The target is a DUF3768 domain-containing protein from Alphaproteobacteria. Its site combines strands bearing hydrophobic and charged side chains with neighbouring loops and helices.

Target sequence: MPKAPKGSKQESCAKTPEEQTLIRIRTLNDHLRQSGQGGRIVITHGVSALGRGAFFQIRYAIAQHTRFTNDNDPHGAHDFGTLAYQNLQILWKIDYYDLEMEYHSIDPANSDITIRVLTIMLASEY

Starting binder, a 65-residue minibinder: NLRLRLAVMRHRPPFRRVYERLRRANPDLFAAAERGDPAASRELEARLEEEARRSGAPPPVVVDN

Structure prediction before any mutation:
């Protein structure tokens, strides 16, 4: 917890360190999801087999996704979602790895030590 | 991009079971592939593709961008 003086009520009520960390994570995740930048994108064989046109449509739908709720995004990180494509359910997830890609990153808000990976898959492959 | 594919498999539930079983059964192959041995890497990729077909959980494909 920051040691902000009590006399700065409105400044001290803005954001906690935990909220700032979440906002950074969400921002980095949204950037990768929306632009394809700031991380890597991986698809499953089932998604690849749908063809390049289908992939572009799925990618566009993922980039346009805005329906994050307490049920599907309980931590607010914007790191998971689903969508329907031609009678298929598509699932996407962002994972955070250390630079050696052996373990989860110890600090997903710190892009200097994190490799961020967006994985797109069919729900039936999960 | 074998390393990225392996990392995804290691952490995604249906792929993780296949990954762990193969690694346990083939420790020298995995070690050689991690060192960058091209023959080991090619064989490991072939084993992953074969096992994914058997299990129904095909390995991920890297998309460049």
């Amino acid at each position: 917890m920051p040691k902000a003086p009590k006399g700065s009520k409105q400044e001290s009520c803005a954001k906690t360190p935990e909220e700032q960390t979440l906002i950074r994570i969400r921002t980095l995740n949204d950037h990768l999801r929306q632009s394809g930048q700031g991380g890597r994108i991986v698809i499953t064989h089932g998604v690849s087999a749908l063809g390049r046109g289908a992939f572009f449509q799925i990618r566009y739908a993922i980039a346009q996704h805005t329906r994050f709720t307490n049920d599907n995004d309980p931590h607010g990180a914007h790191d998971f979602g689903t969508l329907a494509y031609q009678n298929l359910q598509i699932l996407w997830k962002i994972d955070y790895y250390d630079l050696e890609m052996e373990y989860h990153s110890i600090d997903p808000a710190n892009s200097d030590i994190t490799i961020r990976v967006l994985t797109i898959m069919l729900a039936s492959e999960y | 991009n074998l390393r990225l594919r392996l990392a995804v498999m290691r952490h995604r539930p249906p792929f993780r079971r296949v990954y762990e079983r193969l690694r346990r059964a083939n420790p020298d192959l995995f070690a050689a592939a991690e060192r960058g041995d091209p023959a080991a890497s090619r064989e490991l990729e072939a084993r992953l593709e074969e096992e994914a077909r058997r299990s129904g959980a095909p390995p991920p494909v890297v998309v460049d961008n």

The binder meets the site mainly through its first helix and a C-terminal strand. Every structure and outcome here is computed by a model, not measured in an experiment. Each candidate is compared with the reference, the best design so far. Edited residues always belong to the binder.

## Pro13→Ala/Pro58→Ala

Problem: Pro13, in the second helix, has no steady target contact, while loop residue Pro58 rests on target His45. What happens when both become alanine?

Solution: Predicted affinity is about the same, and the reference stays. Ala58 still rests on His45, so that contact apparently does not need a proline ring.

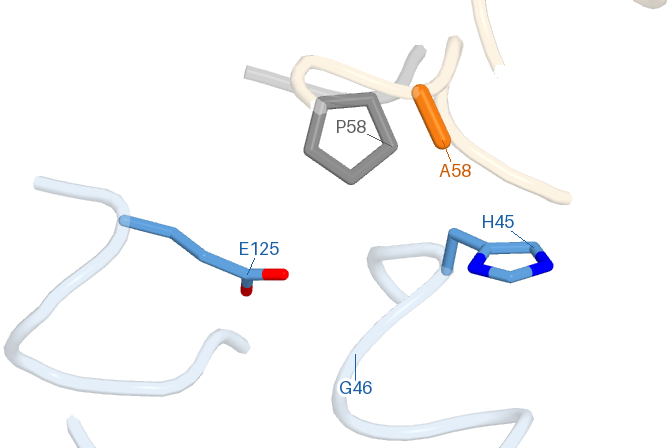
Pro58→Ala beside target His45, Gly46 and Glu125, with the old side chain gray, the new one orange and target residues blue. Here and below, any dashes link polar atoms that lie close in one sampled model; the text goes by what most predictions agree on, which may be fewer bonds.

## Val61→His

Problem: Val61, in the binder's strand, forms a backbone hydrogen bond with target Ile43. How does histidine fare here?

Solution: The candidate is predicted to bind more weakly, and the model cannot place it reliably. Histidine has the same backbone groups, but valine's branched side chain favors strand geometry and may help hold the pairing.

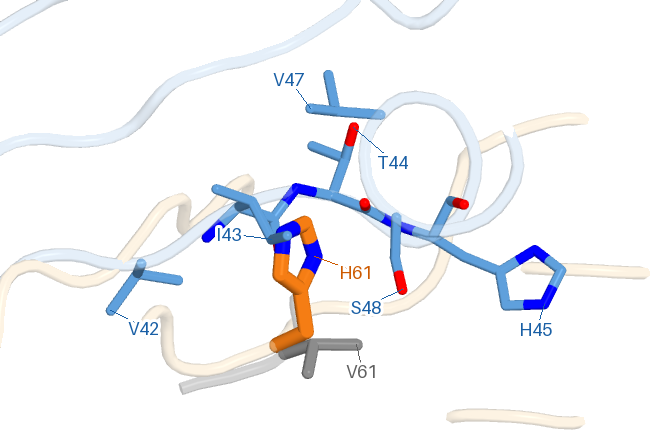
Val61→His overlaid on the reference pose, near target Val42, Ile43 and His45.

## Pro60→Glu

Problem: Pro60, just before the strand, lies against target Val42. What does glutamate do in its place?

Solution: This edit is expected to reduce affinity, and the binding pose becomes uncertain. Glutamate probably loosens the approach to the strand while bringing charge toward a hydrophobic residue.

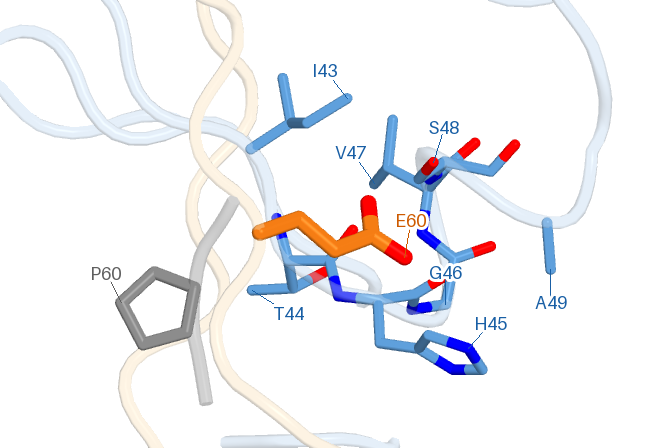
Pro60→Glu overlaid on the reference pose, near target Ile43, Thr44 and His45.

## Arg10→Lys

Problem: Arg10, in the first helix, hydrogen-bonds to the backbone of target Met101. How does lysine compare?

Solution: The calculation sees little difference, so arginine stays. Lys10 forms a salt bridge with target Glu102, which plausibly makes up for the backbone bond.

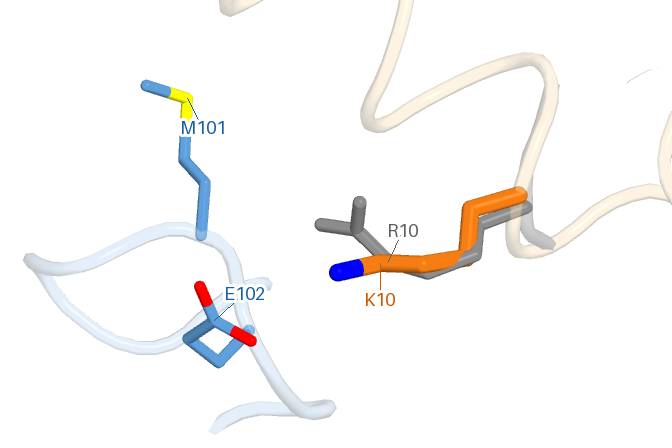
Arg10→Lys beside target Met101 and Glu102.

## Pro60→Trp

Problem: What if Pro60, which contacts target Val42, becomes a large aromatic residue?

Solution: Tryptophan is disfavored by the calculation, which finds no dependable pose. Since charged and aromatic replacements both lose ground, proline's compact shape or backbone constraint is probably what counts.

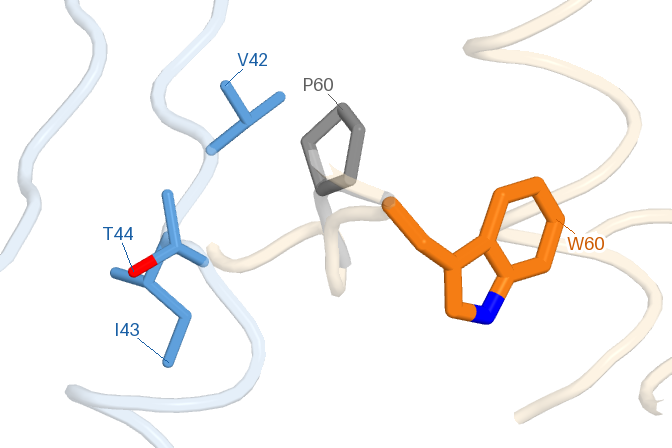
Pro60→Trp beside target Val42, Ile43 and Thr44.

## Val62→Ile

Problem: Strand residue Val62 only grazes target Arg40, Ile41 and Val42. What follows from adding one carbon?

Solution: Affinity is predicted to be essentially unchanged, and valine is kept. Ile62 packs against Val42, and binder Val61 now packs against target Ile43. Isoleucine likely preserves the strand, but the added contacts bring no clear benefit.

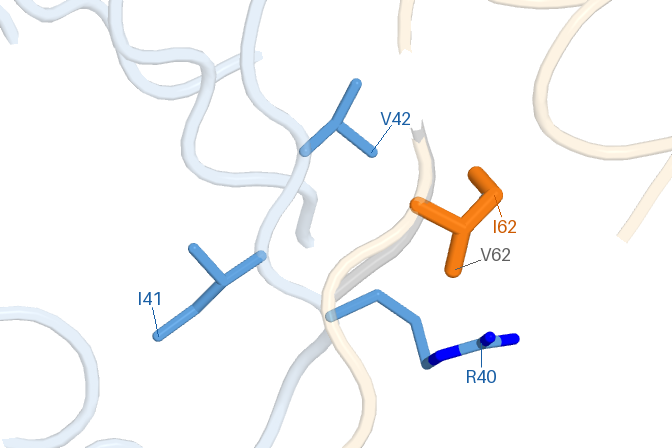
Val62→Ile beside target Arg40, Ile41 and Val42.

## Arg10→Leu

Problem: Arg10 donates a hydrogen bond to the backbone of target Met101. What is the effect of a hydrophobic side chain here?

Solution: Weaker binding is predicted, with no reliable placement. Leucine can form neither arginine's hydrogen bond nor lysine's salt bridge, suggesting that this target loop prefers a long, positive partner.

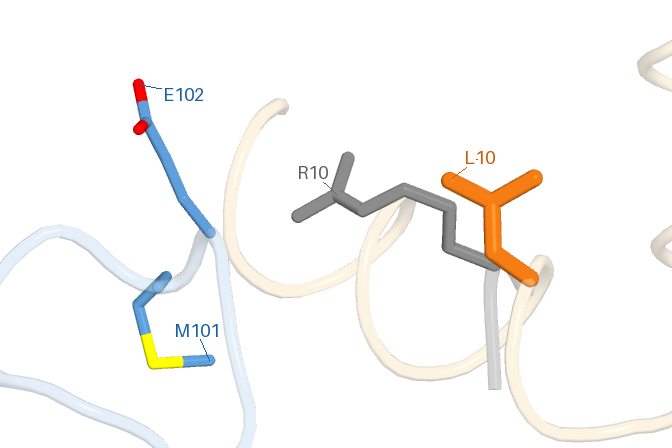
Arg10→Leu beside target Met101 and Glu102.

## Val8→Gln/Val61→Phe

Problem: Val8, in the first helix, touches target Val42, and Val61 pairs with the backbone of target Ile43. How does the binder respond when both change?

Solution: The pair is expected to reduce affinity, and leaves the pose unresolved. Glutamine brings polarity to a hydrophobic contact, and phenylalanine may crowd the strand pairing. Either could be responsible.

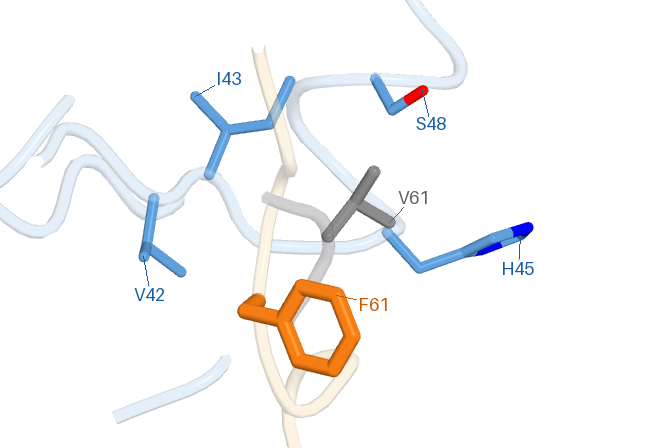
Val61→Phe overlaid on the reference pose, near target Val42, Ile43, His45 and Ser48.

## Arg12→Met

Problem: Loop residue Arg12 forms a salt bridge with target Asp95 and sits near the like charge of target Lys93. What does a neutral methionine do?

Solution: This candidate is predicted to bind more tightly and becomes the reference. Met12 packs against target Lys93, Thr119 and Met121, while binder Val8 loses its contact with target Val42. Relief of repulsion and new nonpolar packing likely outweigh the lost salt bridge.

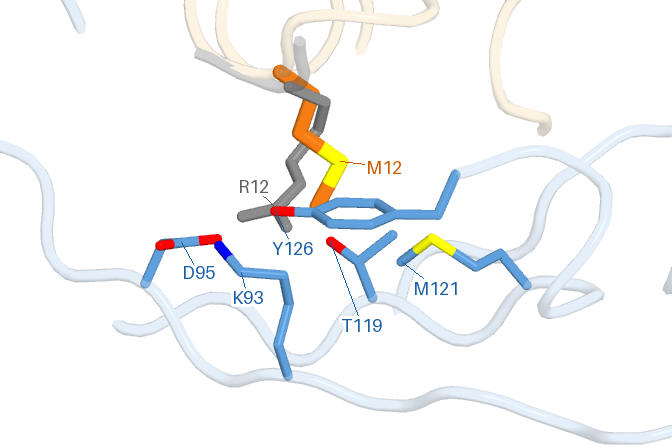
Arg12→Met among target Lys93, Asp95, Thr119, Met121 and Tyr126.

## Pro59→Arg

Problem: Loop residue Pro59 only brushes target His45. How does arginine perform there?

Solution: The calculation rates the two about equally, and proline stays. Arg59 lies against His45 and forms a backbone hydrogen bond with it. Binder Pro58 shifts from His45 to target Glu125, and target Val42 loses Pro60 but regains Val8. The loop seems to trade contacts without net gain.

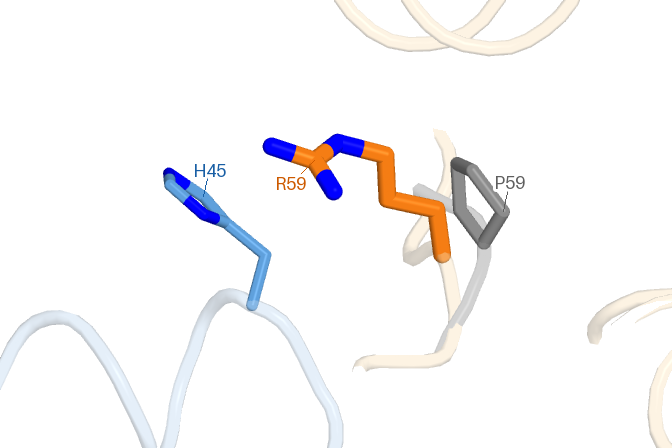
Pro59→Arg beside target His45.

## Asn1→Met/Leu6→Arg

Problem: Terminal Asn1 hydrogen-bonds to target Arg40, while Leu6, in the first helix, has no lasting target contact. What do these edits do together?

Solution: They are expected to reduce affinity sharply, and no trustworthy pose emerges. Methionine's side chain cannot replace asparagine's hydrogen bond, and arginine might disturb the binder's own packing. Their effects cannot be separated.

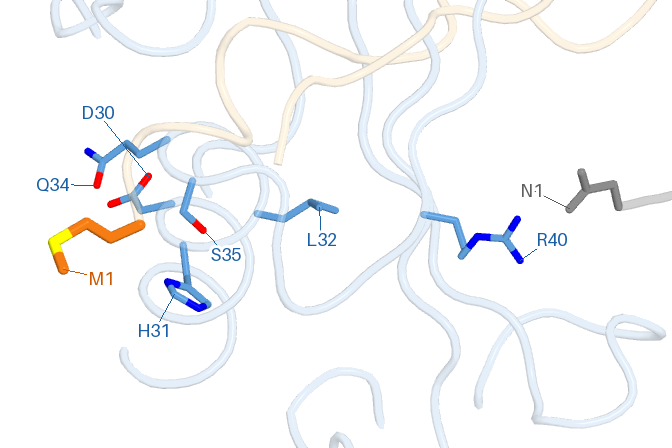
Asn1→Met overlaid on the reference pose, near target Gln34, Ser35 and Arg40.

## Leu4→Lys/Arg10→Met

Problem: Leu4, in the first helix, nestles among target Arg40, Val42, Met101 and Val117, and Arg10 bonds to the Met101 backbone. What happens when the positive charge moves from position 10 to 4?

Solution: The candidate is predicted to bind much more weakly, and its placement is uncertain. Lys4 would put charge in a largely hydrophobic pocket beside Arg40, while Met10, like leucine earlier, lacks a side-chain donor. Both may contribute.

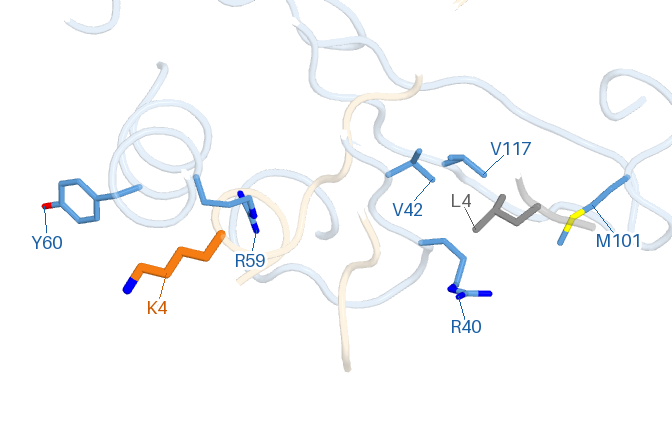
Leu4→Lys overlaid on the reference pose, near target Arg40, Val42, Met101 and Val117.

## Leu4→Phe/Ala7→Asn

Problem: Leu4 occupies the pocket lined by target Val42 and Val117, and Ala7, a helical turn away, touches target Met101. How do larger residues fare at both?

Solution: The calculation strongly disfavors this pair and settles on no dependable pose. Phenylalanine may overfill the pocket, and asparagine is polar and a poorer helix former than alanine. Neither edit is isolated here.

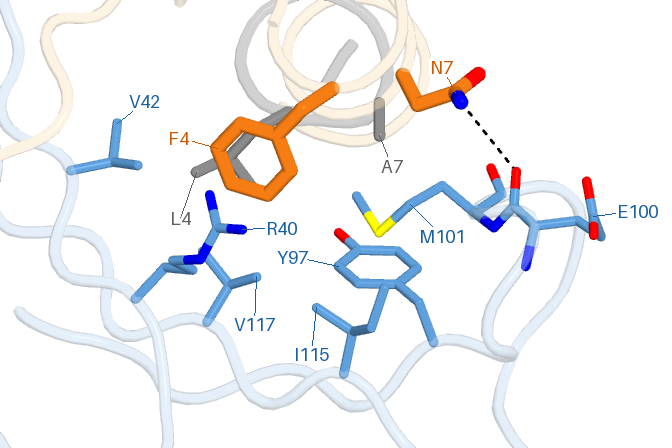
Leu4→Phe/Ala7→Asn near target Arg40, Val42, Tyr97, Met101 and Val117.

## Arg3→Lys/Val62→Leu

Problem: Arg3, in the first helix, lies against target Met101, and Val62 skims target Arg40 and Ile41. What comes of these conservative edits?

Solution: Predicted affinity falls. Lys3 makes only glancing contact with target Glu100 and Met101, while Leu62 packs against Arg40. Reduced contact at position 3 or leucine's weaker strand preference could explain the loss.

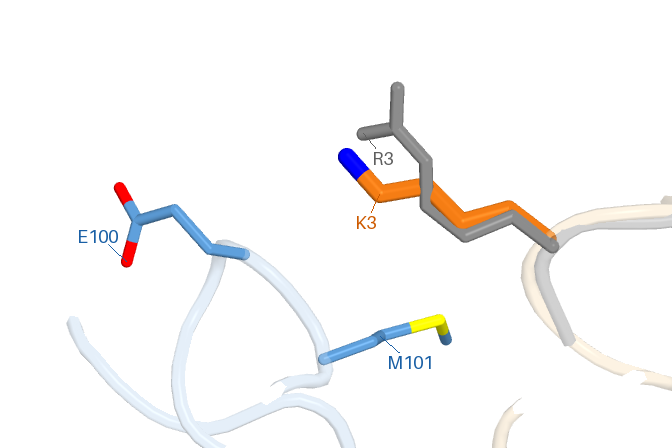
Arg3→Lys beside target Glu100 and Met101.

## Glu34→Arg/Glu49→Met

Problem: Glu34 and Glu49 sit in the third and fourth helices, and neither steadily touches the target in the reference. What follows from replacing both acids?

Solution: The edits are expected to enhance affinity, and both enter the reference. Arg34 packs and forms a salt bridge with target Glu102, while Met49 makes no steady contact.

Elsewhere, binder Arg3 forms a salt bridge with target Glu100, Arg10 bonds to the Glu102 backbone, and Val8 regains target Val42. Ala7 loses target Met101, and Met12 loses target Lys93. Better charge matching with the acidic loop is plausible, since Glu34 lay near Glu102 in the starting design, but neither edit can take sole credit.

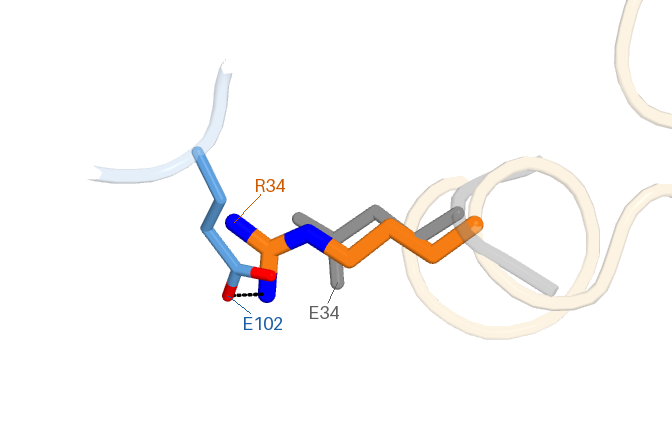
Glu34→Arg beside target Glu102, with the old binder overlaid on the new pose.

## Leu22→Phe/Ala57→Val

Problem: Leu22, in the second helix, and loop residue Ala57 both lack steady target contacts. What does enlarging them do?

Solution: Tighter binding is predicted, making this the new reference. Neither new residue steadily touches the target. Binder Ala7 regains target Met101, and Met12 packs against target Lys93 and Thr119, while Arg34 and Arg10 lose their links to target Glu102. The contacts do not clearly explain the gain; better packing within the binder is one possibility.

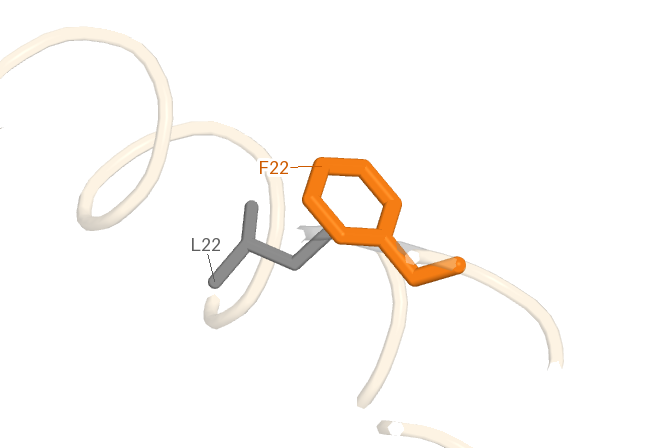
Leu22→Phe, with no target residue close enough to be drawn.

## Ala7→Asp

Problem: Ala7 sits against target Tyr97 and Met101. How does aspartate behave in that spot?

Solution: This single edit is expected to reduce affinity greatly. Asp7 keeps Met101 but loses Tyr97, and binder Leu4, Met12 and Pro14 lose target Val117, Lys93 and Tyr126, respectively. A new salt bridge from Arg10 to target Glu102 and a hydrogen bond from His11 to the Met101 backbone do not compensate. A charge against this nonpolar surface probably unseats the helix.

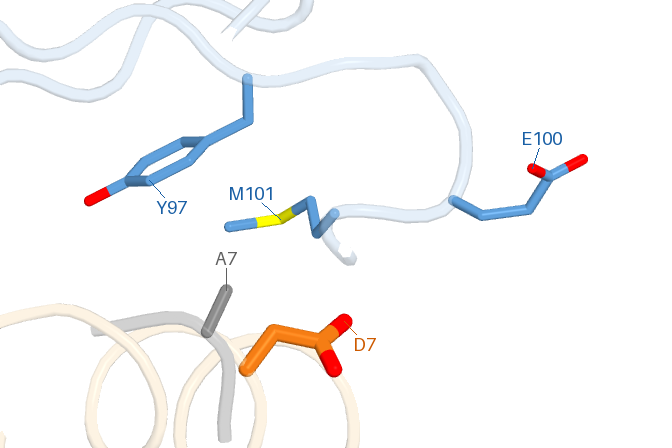
Ala7→Asp beside target Tyr97, Glu100 and Met101.

## Leu4→Met/Val63→Ile

Problem: Leu4 contacts target Arg40, Val42, Met101 and Val117. Strand residue Val63 pairs with the backbone of target Ile41 and packs against Ile41, Ile43 and Phe55. How do similar hydrophobic residues compare?

Solution: The candidate is disfavored by the calculation, so the reference stands. Both new residues keep the same partners, leaving the loss unexplained by contacts. Methionine's flexibility or isoleucine's extra bulk may worsen the fit.

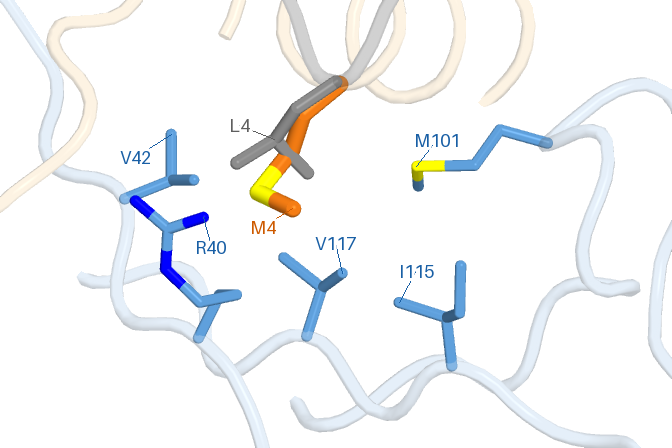
Leu4→Met among target Arg40, Val42, Met101, Ile115 and Val117.

## The final design

The best design carries Arg12→Met/Leu22→Phe/Glu34→Arg/Glu49→Met/Ala57→Val. It is predicted to bind much more tightly than the starting binder, with a confidently modelled interface.

Final sequence: NLRLRLAVMRHMPPFRRVYERFRRANPDLFAAARRGDPAASRELEARLMEEARRSGVPPPVVVDN

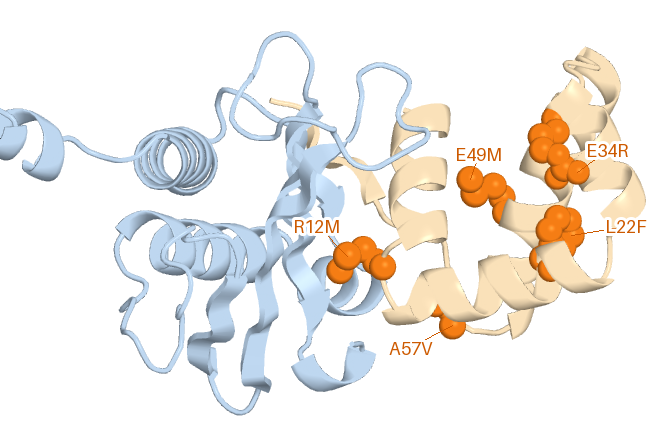
The final complex, with the target pale blue, the binder pale orange and side chains that differ from the start as orange spheres.

## What this target wants

The predictions favor a helix with close-fitting nonpolar side chains: binder Leu4 in the pocket of target Arg40, Val42, Met101 and Val117, and small Ala7 against target Tyr97 and Met101. At binder position 12, they prefer methionine to arginine beside target Lys93 and Thr119. Position 10 suits arginine or lysine, facing target Met101 and Glu102.

They also favor a valine-rich strand, with binder Val61 and Val63 pairing with target Ile43 and Ile41, preceded by Pro60. Binder Asn1 at target Arg40, and Pro13 and Pro14 at target Tyr126, add contacts at the edges. Phe22, Arg34, Met49 and Val57 were favored only as pairs, and none steadily touches the target in the final model.

The calculations argue against aspartate at binder position 7, leucine at 10, glutamate or tryptophan at 60, and histidine at 61. Every candidate replacing Leu4 was also disfavored, though each carried a second edit.